# Interface edits in an antibody Fv against the uncharacterized FAD-binding protein C1783.01

The target was the uncharacterized FAD-binding protein C1783.01 from Schizosaccharomyces pombe.

Target sequence: YGIFAAPILDVRVLTNPGAVKRTYNLCLDISKYPLLEGKDWKIGGSFGIMPPNSDAEVLHLAHLLKIPQHELYVTKVLRTNGGRWPTIWGEDKPRCLYTSLYHIFKWCSDFISKPPTKSLIRLLAEHTLNPVEKSVLLALSDFRQDESYCRICTQSCVTLPDILEAFPSCHPPVDHLISALPQLMPRWYSISNDPSLANKRLEMAFTVQEYHSPNGQSRTGICTGFLEDLALAFLKARHDGSLANKKFTVPMFRGVQQNPFAK

Starting Fv, numbered sequentially along each chain: VH: EVQLVQSGAEVKKPGESLRISCKGSGYSFTDYWMHWVRQAPGQGLEWMGIIYPGDSDTGYNQKFKGRVTISADKSISTAYLQWSSLKASDTAMYYCARLGRDYNRGSWPFDYWGQGTLVTVSS VL: AIQLTQSPSSLSASVGDRVTITCSATSSVKYMHWYLQKPGQSPQLLIYDASNRATGVPDRFSGSGSGTDFTLKISRVEAEDVGVYYCQQHSAYPLTFGQGTKVEIK

The two are predicted to dock like this:
Amino acid sequence: YGIFAAPILDVRVLTNPGAVKRTYNLCLDISKYPLLEGKDWKIGGSFGIMPPNSDAEVLHLAHLLKIPQHELYVTKVLRTNGGRWPTIWGEDKPRCLYTSLYHIFKWCSDFISKPPTKSLIRLLAEHTLNPVEKSVLLALSDFRQDESYCRICTQSCVTLPDILEAFPSCHPPVDHLISALPQLMPRWYSISNDPSLANKRLEMAFTVQEYHSPNGQSRTGICTGFLEDLALAFLKARHDGSLANKKFTVPMFRGVQQNPFAK
Amino acid sequence: EVQLVQSGAEVKKPGESLRISCKGSGYSFTDYWMHWVRQAPGQGLEWMGIIYPGDSDTGYNQKFKGRVTISADKSISTAYLQWSSLKASDTAMYYCARLGRDYNRGSWPFDYWGQGTLVTVSS
Amino acid sequence: AIQLTQSPSSLSASVGDRVTITCSATSSVKYMHWYLQKPGQSPQLLIYDASNRATGVPDRFSGSGSGTDFTLKISRVEAEDVGVYYCQQHSAYPLTFGQGTKVEIK
Repeated sequence: YGIFAAPILDVRVLTNPGAVKRTYNLCLDISKYPLLEGKDWKIGGSFGIMPPNSDAEVLHLAHLLKIPQHELYVTKVLRTNGGRWPTIWGEDKPRCLYTSLYHIFKWCSDFISKPPTKSLIRLLAEHTLNPVEKSVLLALSDFRQDESYCRICTQSCVTLPDILEAFPSCHPPVDHLISALPQLMPRWYSISNDPSLANKRLEMAFTVQEYHSPNGQSRTGICTGFLEDLALAFLKARHDGSLANKKFTVPMFRGVQQNPFAK
Repeated sequence: EVQLVQSGAEVKKPGESLRISCKGSGYSFTDYWMHWVRQAPGQGLEWMGIIYPGDSDTGYNQKFKGRVTISADKSISTAYLQWSSLKASDTAMYYCARLGRDYNRGSWPFDYWGQGTLVTVSS
Repeated sequence: AIQLTQSPSSLSASVGDRVTITCSATSSVKYMHWYLQKPGQSPQLLIYDASNRATGVPDRFSGSGSGTDFTLKISRVEAEDVGVYYCQQHSAYPLTFGQGTKVEIK
């Protein structure tokens, strides 16, 4: 399957201003979605959205890793080990990728939505110069106990950037880090209308997922934060009368009907 | 062309201070880690520490922490290795080496080395 | 720290011989590099990331290995290949070198 850039046709805010929860309805144009002959959309079916990391998060990570701007965007040859990114990329064999570090951090690497794994924390510990910092990271990665890891990493919603900030003597090799990061996965949403009856328009609703960083900053989930940014930009463009001059798209794909026993 | 040019050989007495230098040219000095590697007479190579000249972030092999200071002056593209009080055991060849940034190959090799600075510490 | 042990520690070869140098690590290494230090010179990069020749390195030099065991081979040794060969790991701080393999050519 391919990723389709579905234009946003309409946005409705479903919650009052200042409400605790923020919920939106998106209307997407799927008229040009490449369907197999004889296949059509179903009400109550599912579709996937491929959420990118924000540019702010990518640039922040690049700063923490001491990646200069001229190297971040340059197309490089990356050698895969095979099977690292099997499902979304459709491959399990070693090959060379021709891409940039920006593209990898923007679209391919999940360094925000989940706390770093113990394996990743071990890599960080191995590349930490300060002995006190190293000992803390080693303890967090200790396979014999989970208490420190659960309290600090899981319960506090710690991310890779949070660890790099807290452990300034940690300088992992970027290529090794990319190999150890999990792949960004699609987020699945239900279709709330019948697109065959609605002139090939797909409607969906989402609620912004919020949480707080270890230092108390408000953060949003990757996908719902991305969708909210698009929704707000669409609404601003409509209010300003500039909507015809701008294009707002959601990278999406039609879900395969899930069979829990076919995996 | 990338070049690392080190200061000349030094003959010193125990207890004296010394700062040797490594000037980088032909590349963006502040964007690459600079490492120091020592080689005692007739011996192998030993890693001493690193600096990122862009922000002076430094790190040391624990064997040398407190014995040397690594620094850089980015305005003149120069890294330094400094002793406040030399010992006879500091007699060695000292190399600066640039850390390569070949992200396409997944490697961090020392791709360019200075010519070395021989430091001799004797009475 | 990851310790690297090279074998042999020294060897003498005739021009045209095959030379094999091994590097064994005390724990798994992802980034292993090889350097040659010719007499009176600074080290120079030969092989990076186990198997990739650096620019300008003749194709008689090859590297292989993964995990804890790595090998440098010279298919047909030449007189200019004299010097000390070092493996070096960049998988964990502190960075470490093998003790060196001295190659004499006769």

All structures and binding effects described here were computed, and none was measured experimentally.

## CDR-L1 and the CDR-H3 loop

Changing VL lysine 30 to glycine in CDR-L1 left the Fv a far weaker predicted binder than the starting design, which remained the incumbent. The lysine had rested against target His176. Glycine has no side chain to offer there and may have loosened the loop, but the mutant could not be placed reliably, so the cause stayed uncertain.

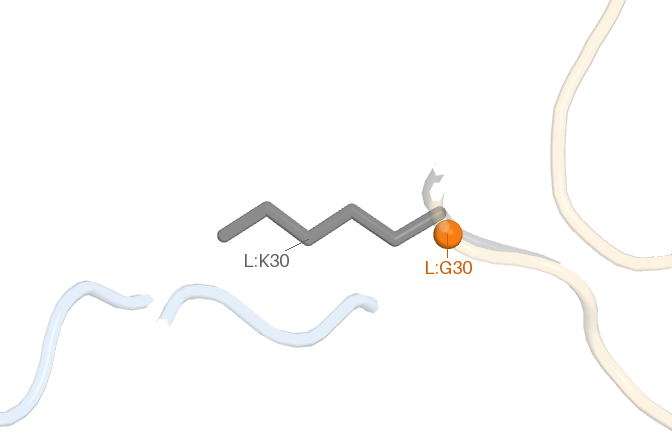
VL lysine 30 to glycine, with no target residue near enough to draw; close-ups show old side chains in gray, new ones in orange and target residues in blue. In every panel, a dashed line is a polar contact in that particular model; some don't hold up in repeat predictions, and the text doesn't count them.

The model suggested that VH asparagine 104 to leucine, in CDR-H3, left affinity far higher than before, and this mutant became the incumbent. Leucine gave up a hydrogen bond to the backbone of target Val77, kept contact with Lys76 and reached Leu101. Its neighbor, VH Tyr103, gained contact with target Ile67 and hydrogen bonds to the backbones of Lys66 and Asp175. A nonpolar side chain probably suited this patch and helped seat the loop.

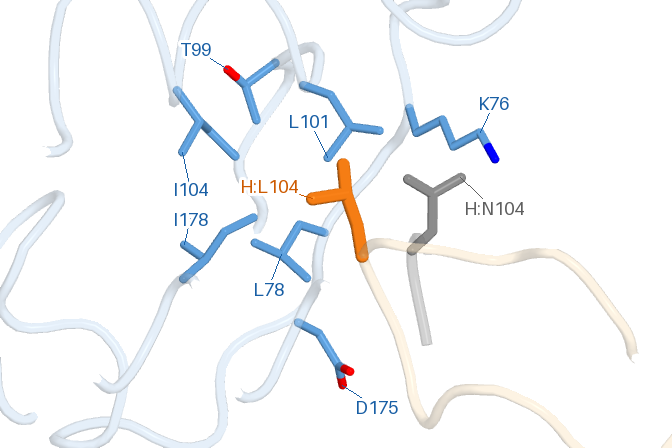
VH asparagine 104 to leucine, with target Lys76, Leu78, Leu101 and Asp175.

In a word, the prediction for VH tryptophan 108 to histidine was neutral, and the incumbent stayed. Both rings lay against target Pro173 from this CDR-H3 position, and histidine added a hydrogen bond to Asp175. That bond may only have offset the smaller ring surface.

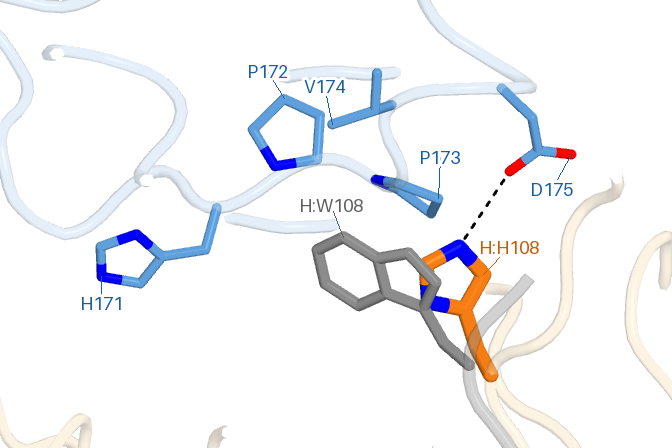
VH tryptophan 108 to histidine, with target Pro173, Val174 and Asp175.

When the binder carried VH tryptophan 108 to tyrosine, its computed affinity rose, and the edit was kept. Tyrosine preserved the contact with target Pro173 and added a hydrogen bond to the Val174 backbone. It plausibly combined a well-placed polar group, which tryptophan had not supplied, with more nonpolar surface than histidine.

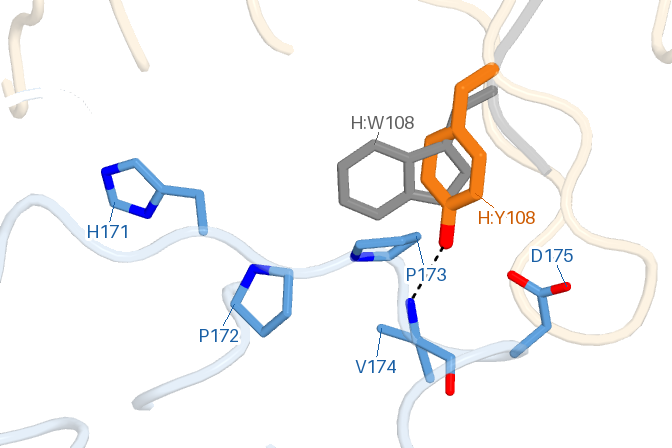
VH tryptophan 108 to tyrosine, beside the target stretch from His171 to Asp175.

## CDR-H2, CDR-L3 and the loops around target Asp175

For the mutant combining VH tyrosine 52 to glutamine with VL alanine 92 to histidine, predicted binding deteriorated sharply, and neither edit was kept. In CDR-H2, the tyrosine had leaned on target Lys66 and hydrogen-bonded to its backbone. In CDR-L3, the alanine had only grazed target Glu126 and His127. No dependable complex emerged, so loss of the tyrosine ring could not be separated from possible crowding by histidine.

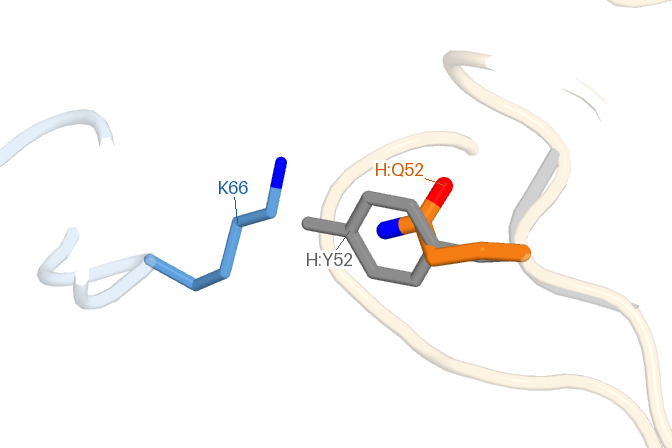
VH tyrosine 52 to glutamine, with target Lys66.

With VH aspartate 57 to asparagine and VL alanine 92 to asparagine in place, the binder was predicted to fall far short of the incumbent, and both were dropped. The CDR-H2 aspartate had formed a salt bridge with target Lys66 and a hydrogen bond with His171. The mutant bound in a shifted position: VH Asn57 met target Asn130 and Glu133, VH Trp33 left target Lys66, and VL Asn92 merely brushed target Lys134. Removing the charge may have released an anchor, although neither edit was tested alone.

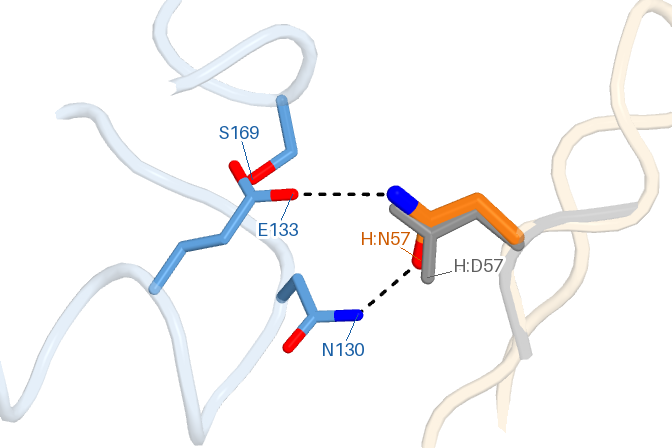
VH aspartate 57 to asparagine, with target Asn130, Glu133 and Ser169.

Together, VH glycine 106 to arginine and VL alanine 92 to serine made a weaker predicted binder, and the incumbent stood. Serine formed hydrogen bonds to target Glu126 and Lys134. Arginine pressed against target Asp175, which glycine had scarcely reached, but formed no salt bridge. Nearby in CDR-H3, VH Tyr103 lost target Ile67 and VH Leu104 lost target Leu101, so the added bulk may have disturbed that loop.

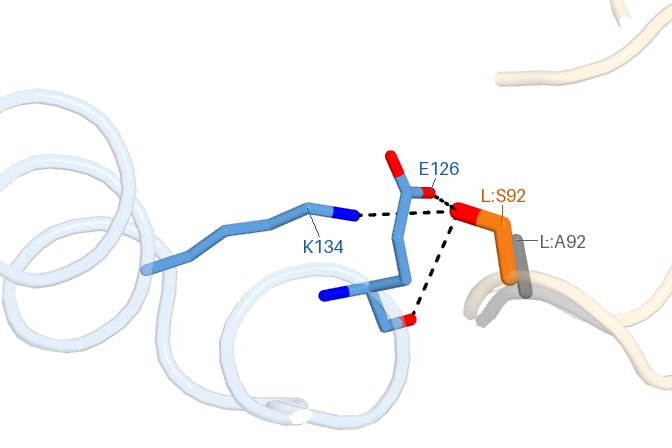
VL alanine 92 to serine, with target Glu126 and Lys134.

The model suggested that VL lysine 30 to arginine with VL alanine 92 to serine left affinity slightly higher, and both edits were carried forward. Arginine retained contact with target His176 and added a salt bridge to Asp175, while serine hydrogen-bonded to the side chain and backbone of target Glu126. Both offered donors to acidic residues, and either could have supplied the small gain.

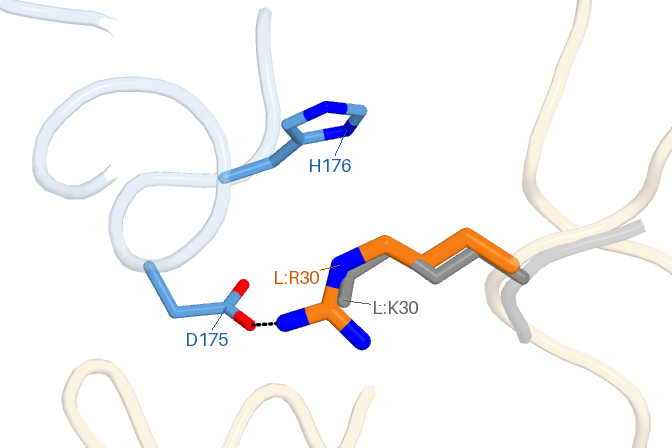
VL lysine 30 to arginine, with target Asp175 and His176.

## The surfaces around target Leu101, His171 and Pro173

The predicted verdict on VH leucine 104 to histidine was, in a word, worse, so leucine stayed. Histidine exchanged target Lys76 and Leu101 for Leu78 and Asp175. VH Tyr103 also left target Ile67, Leu101 and Val174 for Lys76 and Val77. The more polar ring apparently could not hold the loop on the same hydrophobic patch.

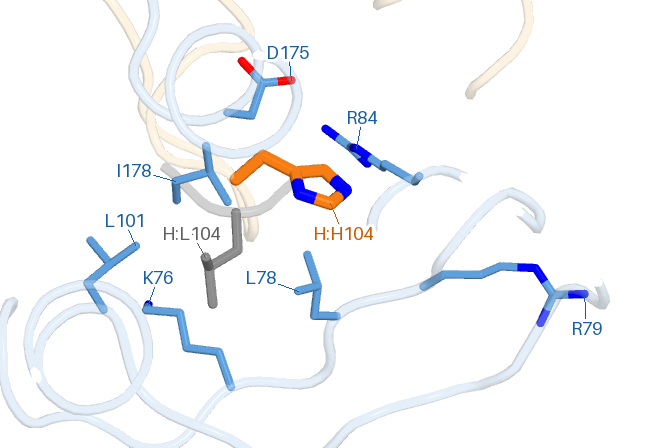
VH leucine 104 to histidine, with target Lys76, Leu78, Leu101 and Asp175.

When the binder carried VL histidine 90 to tyrosine in CDR-L3, its modelled affinity held steady, and the edit was not adopted. A glancing contact with target His127 became a hydrogen bond from the residue's backbone, but VL Ser91 lost its equivalent bond. Elsewhere, VH Tyr108 gained a hydrogen bond to target Asp175 while VH Leu104 lost packing. These changes seemed to cancel.

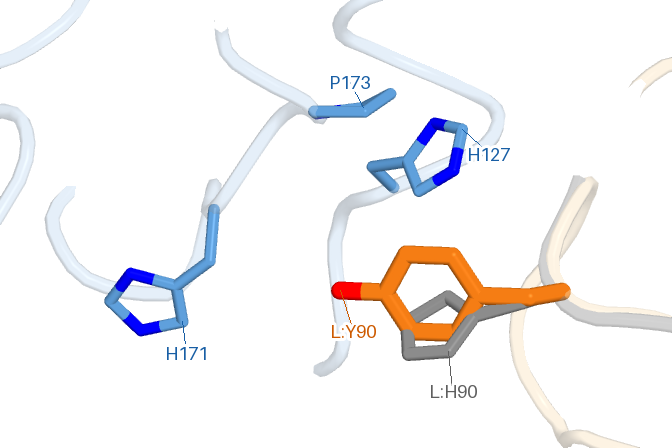
VL histidine 90 to tyrosine, with target His127, His171 and Pro173.

For the VH isoleucine 50 to tyrosine mutant, binding was predicted to improve slightly, making it the incumbent. From CDR-H2, isoleucine had touched only target Leu129. Tyrosine kept that contact and also met target His171 through packing and a hydrogen bond, probably thanks to its greater length and polar tip.

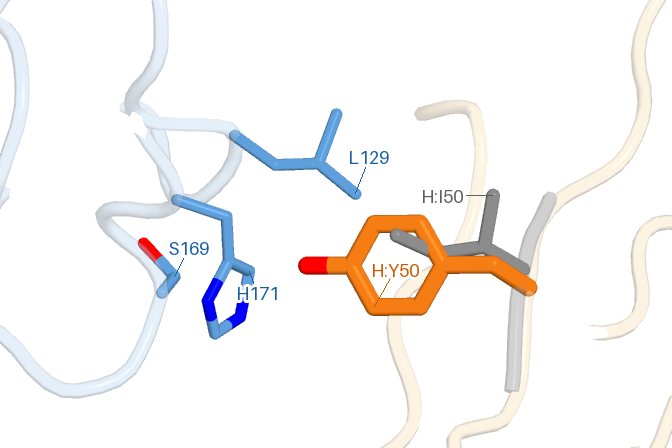
VH isoleucine 50 to tyrosine, with target Leu129, Ser169 and His171.

With VH tyrosine 103 to methionine in place, the binder matched the incumbent in predicted affinity, and tyrosine was retained. Methionine preserved contacts with target Ile67, Leu101 and Val174 and the backbone bond to Asp175. It gained target Glu71 but lost Pro68 and the bond to Lys66. VH Arg101 took over those lost contacts while surrendering its salt bridge to target Glu71. Hydrophobic bulk therefore seemed to matter more than aromaticity here.

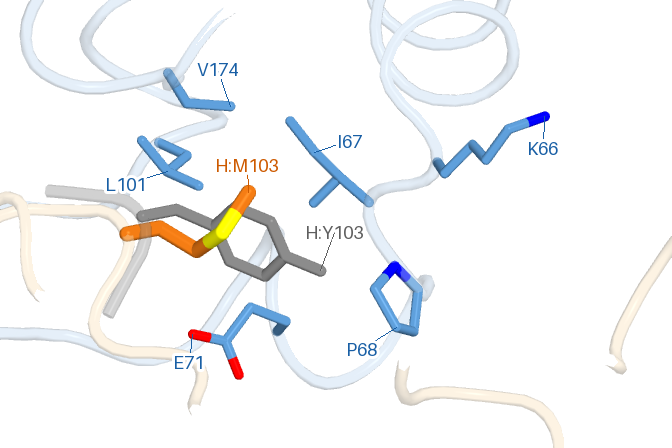
VH tyrosine 103 to methionine, with target Ile67, Glu71, Leu101 and Val174.

Changing VL tyrosine 31 to tryptophan in CDR-L1 left a weaker predicted binder, which was set aside. Tryptophan stayed against target Pro173 and reached His176, but lacked tyrosine's packing and hydrogen bond with Asp175. VL Arg30 also lost its hold on target His176, suggesting that the larger ring had displaced its neighbor.

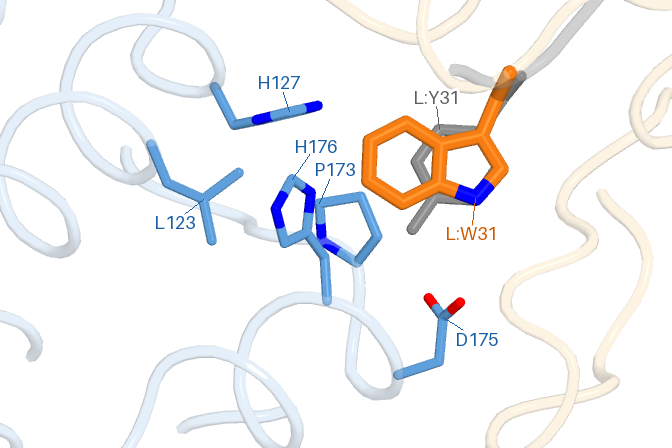
VL tyrosine 31 to tryptophan, with target Pro173, Asp175 and His176.

The model suggested that reverting VH leucine 104 to asparagine left affinity lower than before, and leucine remained. The hydrogen bond to the target Val77 backbone returned, but contact with Leu101 disappeared. VH Tyr103 lost target Ile67 and its bonds to the Lys66 and Asp175 backbones, supporting the inference that leucine helped position it.

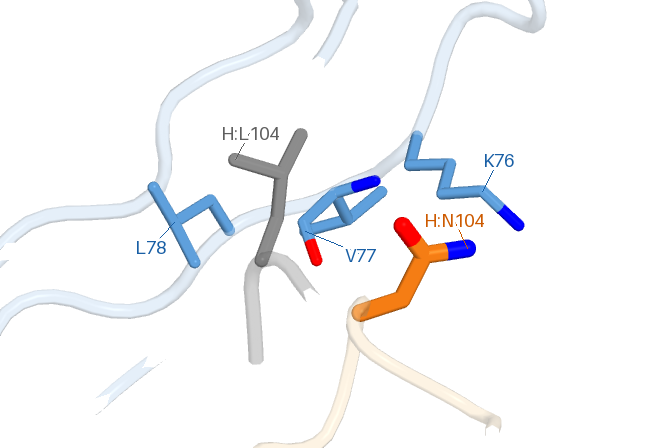
VH leucine 104 to asparagine, with target Lys76, Val77 and Leu78.

## The whole interface

The best design carried VH isoleucine 50 to tyrosine, asparagine 104 to leucine and tryptophan 108 to tyrosine, with VL lysine 30 to arginine and alanine 92 to serine. It was predicted to bind far better than the starting Fv, and its interface was modelled with confidence.

Final sequence: VH: EVQLVQSGAEVKKPGESLRISCKGSGYSFTDYWMHWVRQAPGQGLEWMGYIYPGDSDTGYNQKFKGRVTISADKSISTAYLQWSSLKASDTAMYYCARLGRDYLRGSYPFDYWGQGTLVTVSS VL: AIQLTQSPSSLSASVGDRVTITCSATSSVRYMHWYLQKPGQSPQLLIYDASNRATGVPDRFSGSGSGTDFTLKISRVEAEDVGVYYCQQHSSYPLTFGQGTKVEIK

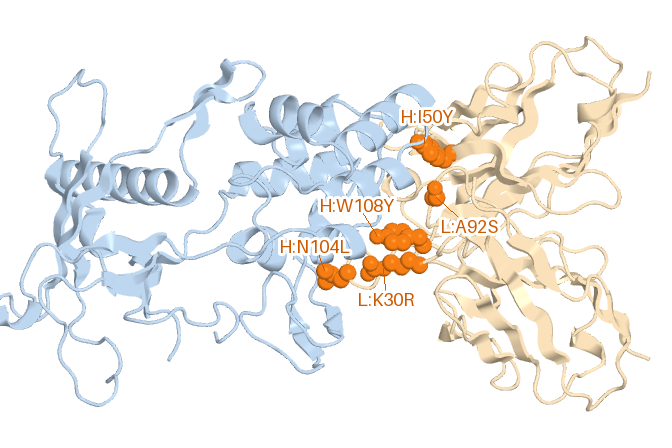
The final complex, with the target in pale blue, the binder in pale orange and side chains that differ from the start as orange spheres.

The predictions favored hydrophobic CDR-H3 side chains against target Ile67, Leu101 and Val174: above all leucine at VH 104, with tyrosine or methionine at VH 103. Along target His171 to Asp175, they preferred tyrosines that both packed and hydrogen-bonded, at VH 108, VL 31 and, slightly, VH 50. Results from paired edits supported keeping VH Tyr52 and acidic VH Asp57 beside target Lys66, and modestly favored VL Arg30 with VL Ser92, opposite target Asp175 and Glu126.

The predictions disfavored glycine at VL 30, tryptophan at VL 31 and the polar residues tried at VH 104, while arginine at VH 106 was suspect but never isolated. A new hydrogen bond tended to help only when the surrounding packing survived.